# Side-chain preferences of a minibinder against a CobQ/CobB/MinD/ParA domain protein

The starting design is a 90-residue minibinder of three helices, set against a CobQ/CobB/MinD/ParA nucleotide binding domain protein from Actinomycetes. Every structure and every effect on binding described here is computed by a predictive model, and none is measured.

Target sequence: MTEHLKALLAERSEPVRLTVGNLKGGTGKSTTAVEIALTLARFSDLPVMLVDADSINGTTFEWSELAGEEWPSEINVHYWPSINLAKRVRDSGHTGHLVIDTGPGDAGILRQALSVTDYLVTPITASPAEAVRIKPTLEAAAEIGVSHPLELSVLFTRVKPNTVSLREAKEAIANVGLDVLPTDVPFVLLYSQAFGTVPDDLGVFPQVLTEILEGGDDE

Starting design: GLEEMRQILIKVLKGLIADFRGAEKFFEKMYKDAKKAGDKDLAKRAKKIVKMFAALRNFAEFFLKLAERNEFSDEELTEDEEELREMARQ

Computed backbone of the complex, before any changes:
């Protein structure tokens, strides 16, 4: 696993440029963004730009600030919650990996993030309200996807015991060929990640990143 | 009550399914036009967009089936009640 992800990243002709996007808070979005950035930093020699684009809560930026000197120097964090996000990324001169954590409720910022990334990872929960909430995210992805290649992956997060089978919910999405990541982020794992720390154990996220990069798109 | 919430959920999901079907039709036409024009890259992207909306329609249909069969728990029906009521008014 360790050697496989390193090789996968080393074989790429371009750095990973990825947006974590969901318009609802509390789905594990910031944790996902931070953990993917930490994973990239551990398994690649390229620097990582991590952009917190949440205009309401700067959770990802606050995480790096609280970590202080323990924060990896190869991950540069910016708080850019504005509609000029794409310009700031392009003007930065950054040539390494890019992870953008988009905030809830602002499709304009999401469109900006999608215009400078190749991957969209959408953390969702298995609930009927989530089916409604994800519509604006899909609309933004469709608009950008017409002119810009974009790989969408669905990541089930906050998995907990329920009366609705998670397997059946995942099958409902997967039956029409959308990339549903096999690895889920359990509710317990999200709670075990201490805000403002830099964990040695990246949990499921090396496997999640592997699945994103190996994604099941048609040829 | 609970029956009212079930009916609200059914209404919201039916609206969402109709919206996703509309988007599927729009991008399916884009796919067909791109193929006719020989634009293989646009055809490929349009096909992915159709699949994206079809997947989320199927996700919504799964929950609609549960609501119609009255297979949600009381907790599941009342989760996000205020948000679902607002969606239904739109």
């Amino acid at each position: 696993m360790t050697e496989h992800l390193k090789a996968l990243l080393a074989e790429r002709s371009e750095p990973v440029r990825l947006t974590v996007g969901n318009l609802k808070g509390g789905t594990g979005k910031s944790t996902t963004a931070v953990e993917i950035a930490l994973t990239l930093a551990r398994f690649s020699d390229l620097p990582v730009m991590l952009v917190d684009a949440d205009s309401i809560n700067g959770t990802t930026f606050e995480w790096s600030e609280l970590a202080g000197e323990e924060w990896p120097s190869e991950i540069n964090v910016h708080y850019w919650p504005s509609i000029n996000l794409a310009k700031r990324v392009r003007d930065s001169g950054h040539t390494g990996h890019l992870v953008i954590d988009t905030g809830p409720g602002d499709a304009g910022i999401l469109r900006q993030a999608l215009s400078v990334t190749d991957y969209l990872v959408t953390p969702i929960t298995a609930s009927p309200a989530e089916a409604v909430r994800i519509k604006p995210t899909l609309e933004a992805a469709a608009e950008i996807g017409v002119s810009h290649p974009l790989e969408l992956s669905v990541l089930f997060t906050r998995v907990k015991p329920n009366t609705v089978s998670l397997r059946e919910a995942k099958e409902a999405i997967a039956n029409v060929g959308l990339d549903v990541l096999p690895t889920d982020v359990p509710f317990v794992l999200l709670y075990s990640q201490a805000f403002g720390t830099v964990p040695d154990d990246l949990g499921v996220f090396p496997q999640v990143l592997t699945e994103i990069l190996e994604g099941g798109d048609d040829e | 009550g609970l029956e009212e919430m079930r009916q609200i959920l059914i209404k919201v999901l039916k609206g969402l399914i109709a919206d996703f079907r509309g988007a599927e039709k729009f991008f399916e036409k884009m796919y067909k036009d791109a193929k006719k024009a020989g634009d293989k890259d646009l055809a490929k992207r349009a096909k992915k967009i159709v699949k994206m909306f079809a997947a989320l329609r199927n996700f919504a249909e799964f929950f609609l089936k549960l609501a119609e069969r009255n297979e949600f728990s009381d907790e599941e029906l009342t989760e996000d009640e205020e948000e679902l009521r607002e969606m239904a008014r739109q």

Helix 2 of the binder forms the middle of the interface, laying Met52, Leu56 and Phe59 along a hydrophobic surface that includes the target's Ile124, Ile134, Leu138, Ile173 and Leu178. Helix 1 follows the target from Pro128 to Val146, and helix 3 meets the target's Ala129 and Arg133. Each mutant is built on, and compared with, the best design so far, called the baseline.

## The hydrophobic center and its flanks

The first mutant carries F59W, at a helix 2 position where phenylalanine rests against the target's Ile124, Ala131 and Ile173. The swap is predicted to weaken binding. Trp59 keeps those partners and also reaches Glu130 and Phe156, but the binder's Leu56 loses touch with the target's Ile134. The larger ring probably disturbs the packing around it, so additional contacts need not mean a better fit.

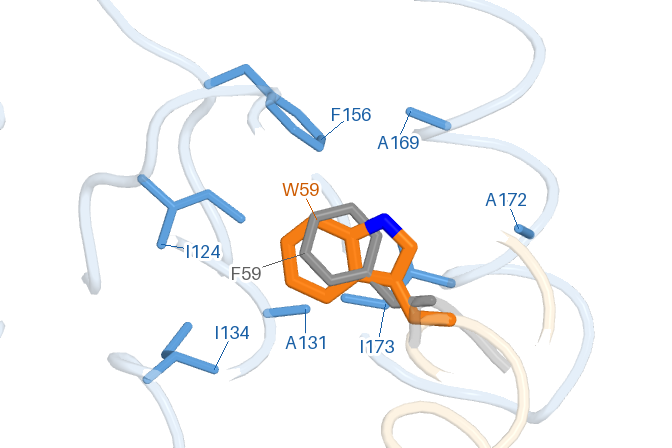
F59W near target Ile124, Ala131, Phe156 and Ile173, with the old side chain in gray, the new one in orange and target residues in blue. These views use one predicted model apiece and draw its polar contacts as dashes; the discussion ignores those that don't recur across predictions.

One helical turn away, L56R replaces a leucine that lies against the target's Ile134 and Leu138. After this swap, the binder is expected to match the baseline in affinity. Arg56 retains both contacts and forms a hydrogen bond to the target's Thr122. Its aliphatic stem seems able to stand in for leucine, while the hydrogen bond may only repay the cost of bringing a charge into nonpolar surroundings.

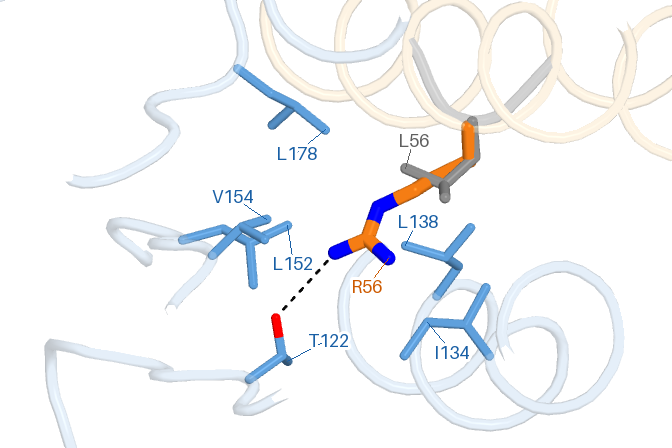
L56R with target Thr122, Ile134 and Leu138.

F20Y+D80R alters both flanking helices: the binder's Phe20 touches the target's Lys135 and Leu138, while its Asp80 touches Ala129 and forms a salt bridge with Arg133. Carrying both swaps, the binder is predicted to attach less firmly. Tyr20 no longer reaches Leu138, and Arg80 places a positive charge beside Arg133. Repulsion is a plausible cause, although neither swap is tested alone. The starting design remains the baseline.

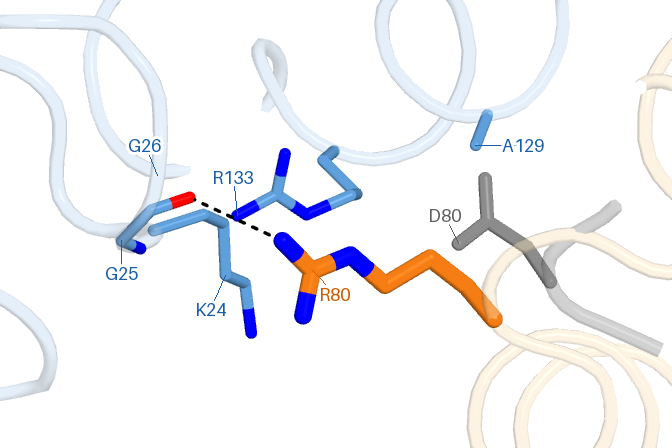
D80R with target Lys24, Ala129 and Arg133.

A23Y changes a helix 1 alanine that has no consistent contact with the target. The swap improves predicted binding. Tyr23 lies against the target's Glu139 and forms a hydrogen bond with it, while the other contacts stay as they are. Tyrosine apparently spans a gap that a methyl group cannot, bringing a hydroxyl to a residue well suited to accept a hydrogen bond. This mutant becomes the baseline.

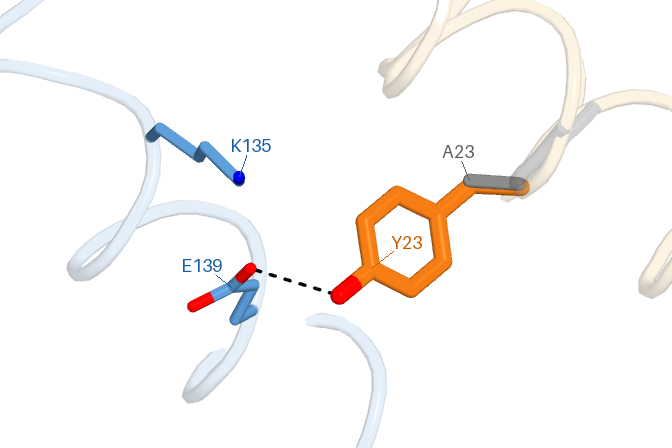
A23Y with target Lys135 and Glu139.

## The target's Pro128 and Ala172 patches

D80Y returns to the helix 3 aspartate that touches the target's Ala129 and pairs with Arg133. After this swap, computed affinity is about level with the baseline. Tyr80 gives up those contacts and settles against the target's Ser127 and Pro128. The new packing may roughly balance the lost salt bridge, and the swap is not kept.

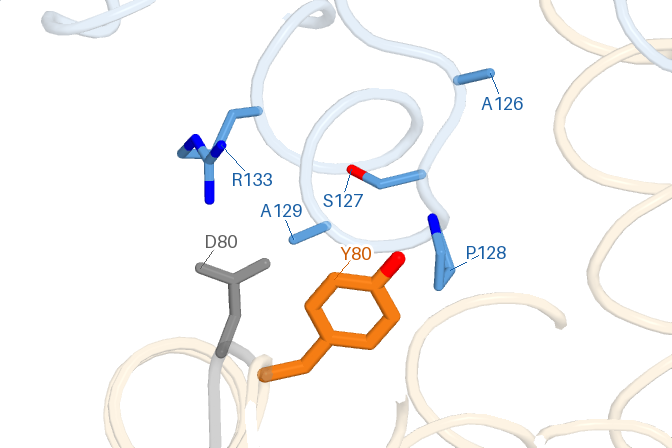
D80Y with target Ser127, Pro128, Ala129 and Arg133.

N58W+F59I changes adjacent residues of helix 2. In the baseline, Asn58 forms a hydrogen bond to the backbone of the target's Ala172 and touches Val176, while Phe59 sits among the target's Ile124, Ala131, Phe156, Ala169 and Ile173. With this pair, the binder is expected to hold the target far less firmly. Trp58 still touches Ala172 and Val176 but lacks the hydrogen bond, and Ile59 reaches only Ile173. Both the lost polar anchor and the underfilled pocket may contribute, in shares this mutant cannot separate.

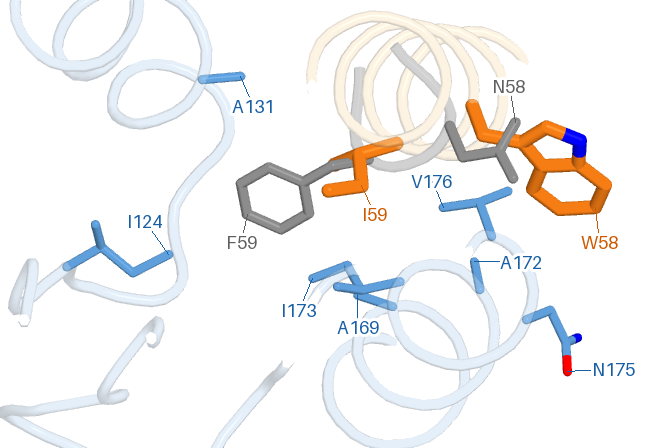
N58W+F59I with target Ile124, Ala131, Ala172, Ile173 and Val176.

F63L replaces the helix 2 ring that covers the target's Ala126, Ser127 and Pro128. The swap greatly weakens predicted binding. Leu63 keeps only Pro128, and the binder's Ile49, Met52 and Ala55 also lose contacts, although helix 3 gains some near Ser127 and Pro128. A broad aromatic face probably suits this stretch of loop and proline better than a branched side chain, and may help seat the rest of helix 2.

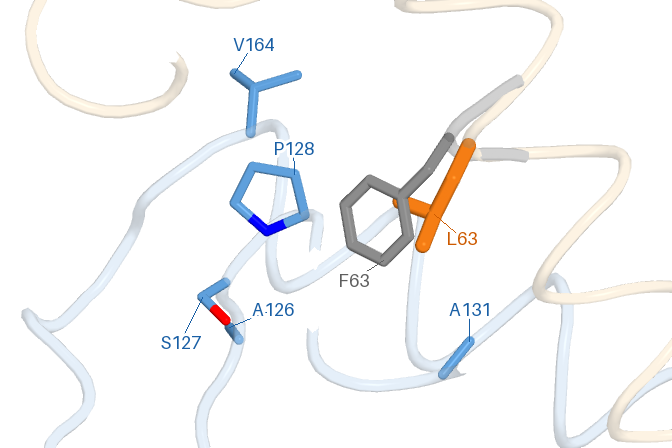
F63L with target Ala126, Ser127 and Pro128.

On helix 3, E76Y replaces a glutamate with no regular partner on the target. After the swap, modelled affinity is essentially that of the baseline. Tyr76 forms a hydrogen bond to the backbone of the target's Ala126 and leans on Ser127 and Pro128, while the binder's Leu84 leaves the target's Ala129. The contacts do not readily explain why these additions bring no gain.

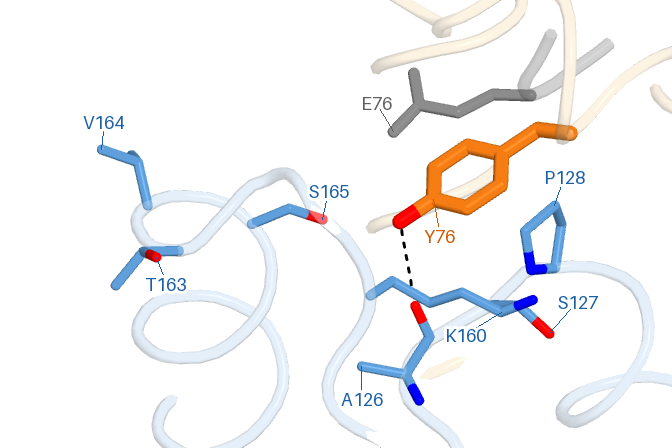
E76Y with target Ala126, Ser127 and Pro128.

N58L changes only the asparagine that bonds to the backbone of the target's Ala172 and lies against Ala172 and Val176. Carrying leucine here, the binder is predicted to attach less firmly. Leu58 touches Val176 alone, and its side chain cannot form a hydrogen bond. Tryptophan forfeits the same bond in the earlier double mutant, which suggests that this position needs a polar amide more than extra hydrophobic surface.

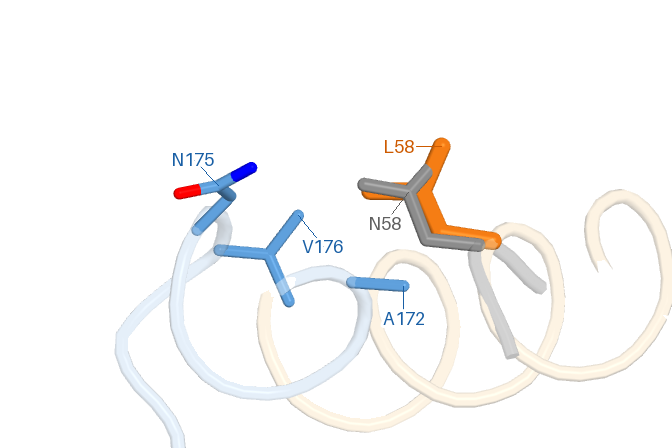
N58L with target Ala172, Asn175 and Val176.

## Around the target's Leu138 and Leu178

A55G+E83D shortens two binder side chains: Ala55, which contacts the target's Ile173 and Leu178, and Glu83, which forms a salt bridge with its Arg133. The pair has no appreciable effect on predicted binding. Gly55 only grazes the nearby target surface, whereas Asp83 preserves the salt bridge. Unless the two effects cancel, neither the alanine methyl nor the extra length of glutamate appears to matter much.

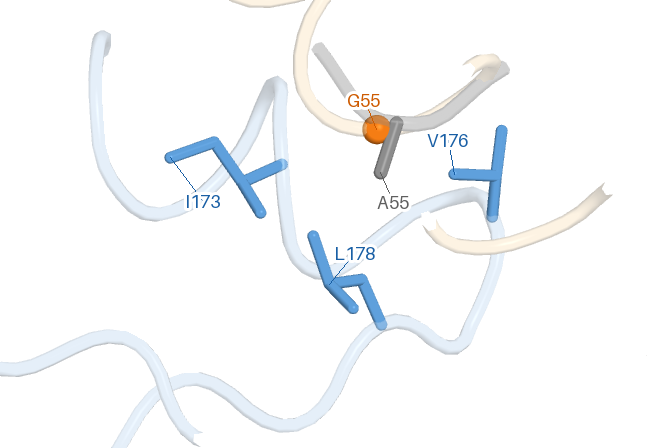
A55G with target Ile173, Val176 and Leu178.

K48N replaces the helix 2 lysine that pairs with the target's Glu151. After this swap, the binder shows about the same computed affinity as the baseline. Asn48 finds no lasting partner, and the binder's Arg45 loses its hydrogen bond to the backbone of the target's Gly145. The salt bridge seems to contribute little, as is common where water competes for both charges. The baseline still carries A23Y alone.

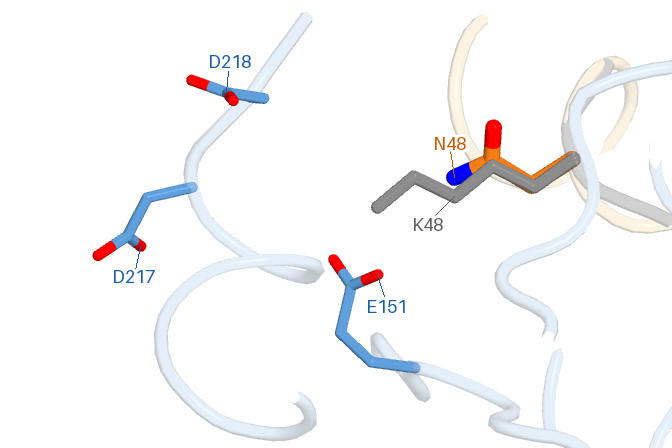
K48N with target Glu151, Asp217 and Asp218.

A55G+L56F combines swaps at Ala55, which touches the target's Ile173 and Leu178, and at Leu56, which touches its Ile134 and Leu138. Carrying both, the binder is predicted to attach more firmly. Gly55 again makes only glancing contact, while Phe56 keeps the leucine's partners and extends to the target's Ile124, Val154, Ile173 and Leu178. The ring probably fills hydrophobic space that leucine leaves open and that charged arginine suits less well. A55G brings no gain alongside E83D, but it could be making room for the ring here, so the credit stays with the pair. Both swaps join the baseline.

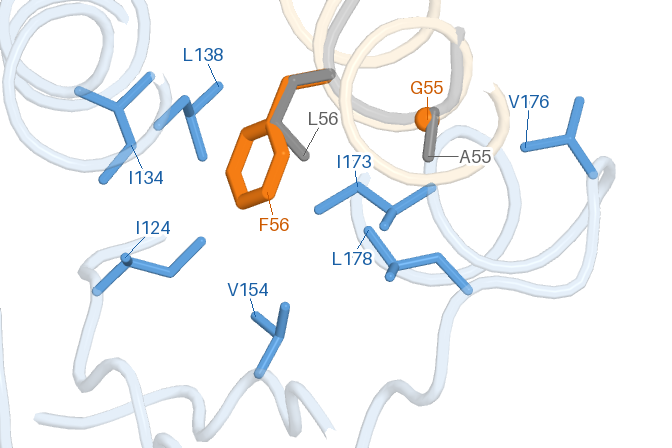
A55G+L56F with target Ile124, Ile134, Leu138, Val154, Ile173 and Leu178.

F20E puts an acid in place of the helix 1 ring that rests on the target's Lys135 and Leu138. The swap leaves predicted binding about unchanged. Glu20 merely brushes the target's Ala131 and Leu138, and several contacts shift elsewhere. The ring appears dispensable in this baseline. That hints at D80R as the liability in F20Y+D80R, though tyrosine in the earlier background could have had a cost of its own.

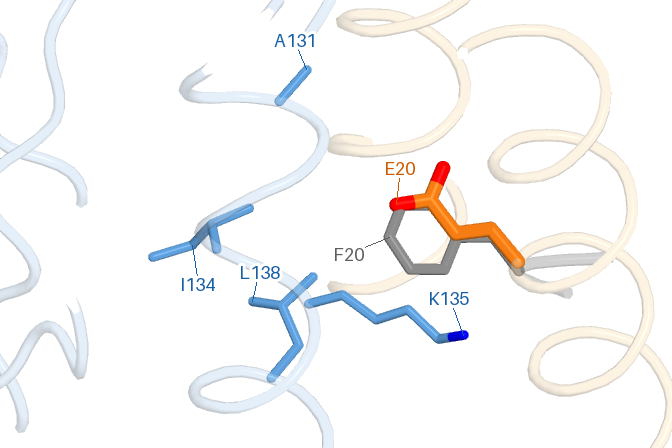
F20E with target Ala131, Lys135 and Leu138.

## Helix 3 and the preceding loop

E79I replaces a binder glutamate that, in the current baseline, touches the target's Ala129. After the swap, affinity is expected to stay on a par with the baseline. Ile79 contacts the target's Pro128 as well as Ala129, but the binder's Asp80 loses its salt bridge to Arg133, and its Phe63 and Leu84 lose some packing. These changes may offset one another, and Glu79 is retained.

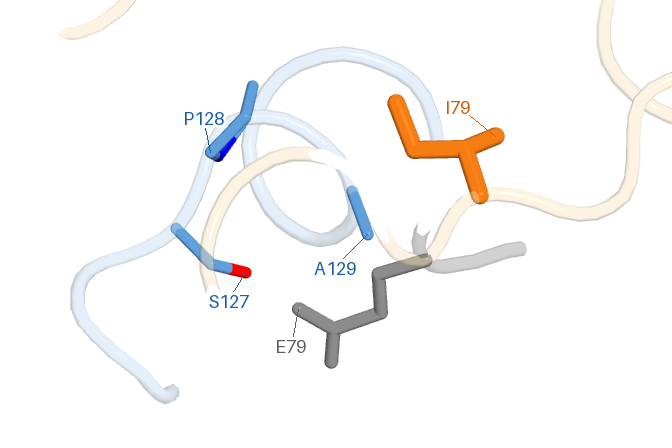
E79I with target Ser127, Pro128 and Ala129.

D80V exchanges the neighboring aspartate, still against the target's Ala129 and paired with Arg133, for a small branched residue. With valine, the binder is predicted to hold the target more firmly. Val80 packs against Pro128 and Ala129, while the binder's Glu83 keeps a salt bridge with Arg133 and its Met87 now touches that arginine. A compact nonpolar group seems to suit this spot better than a charge or a bulky ring, although arginine and tyrosine are each assessed on earlier baselines. D80V is carried forward.

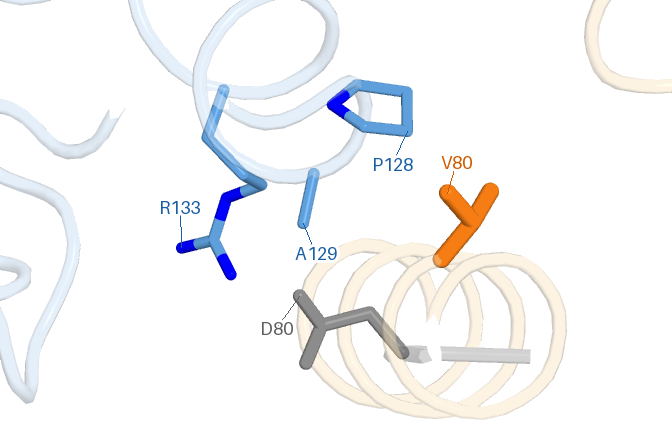
D80V with target Pro128, Ala129 and Arg133.

F72G removes a side chain in the binder's loop that lies against the target's Pro128 and Val164. The swap makes no clear difference to computed binding. Gly72 has no stable contact with the target, and the binder's Glu76 now touches Pro128. The ring may be redundant because other binder residues, including Phe63 and Val80, also cover that proline. The baseline keeps Phe72.

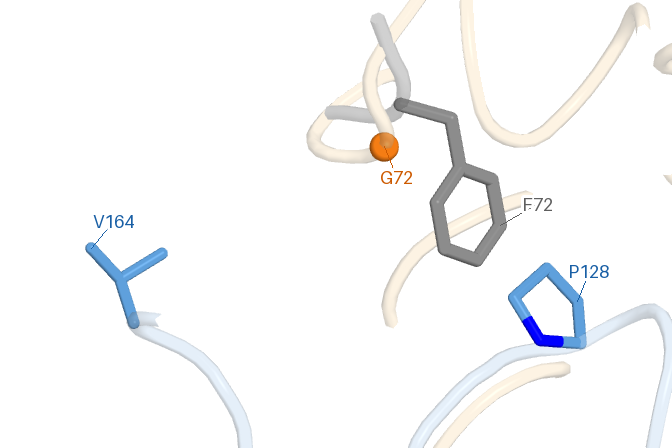
F72G with target Pro128 and Val164.

## The interface as a whole

The best design of the series carries A23Y+A55G+L56F+D80V. It is predicted to bind far better than the starting design, and its interface is modelled with confidence.

Final design: GLEEMRQILIKVLKGLIADFRGYEKFFEKMYKDAKKAGDKDLAKRAKKIVKMFAGFRNFAEFFLKLAERNEFSDEELTEVEEELREMARQ

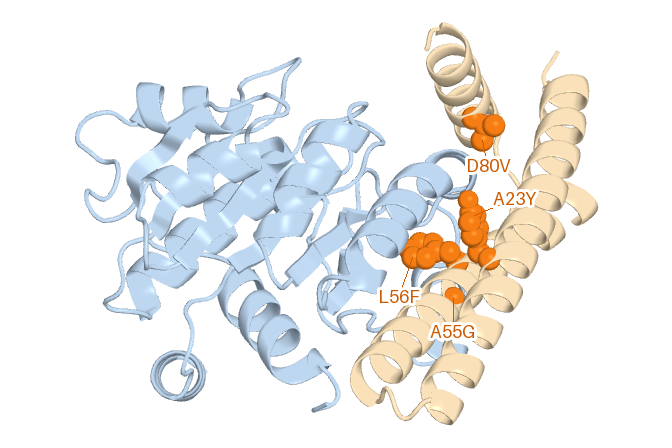
The whole final complex, with the target in pale blue, the binder in pale orange and the side chains that differ from the start as orange spheres.

The predictions favor a binder whose interface rests on aromatic residues of helix 2. Phenylalanine at 56, together with glycine at 55, reaches across the target's hydrophobic surface from Ile134 to Leu178. Phenylalanine at 59 fits among the target's Ile124, Ala131 and Ile173, and phenylalanine at 63 covers its Ala126 to Pro128. Around this center, the favored binder residues are asparagine at 58 for the Ala172 backbone, tyrosine at 23 for Glu139, and a small hydrophobic residue, valine, at 80 for Pro128 and Ala129.

The predictions disfavor leucine at 63 especially, as well as tryptophan at 59 and loss of the hydrogen bond at 58. Isoleucine at 59 and a positive charge at 80 are also suspect, though each appears only in a double mutant. Binder positions 20, 48, 72, 76, 79 and 83 each tolerate at least one swap with little change in predicted binding, so a contact gained or lost there appears to count for less than the shape and chemistry of the central side chains.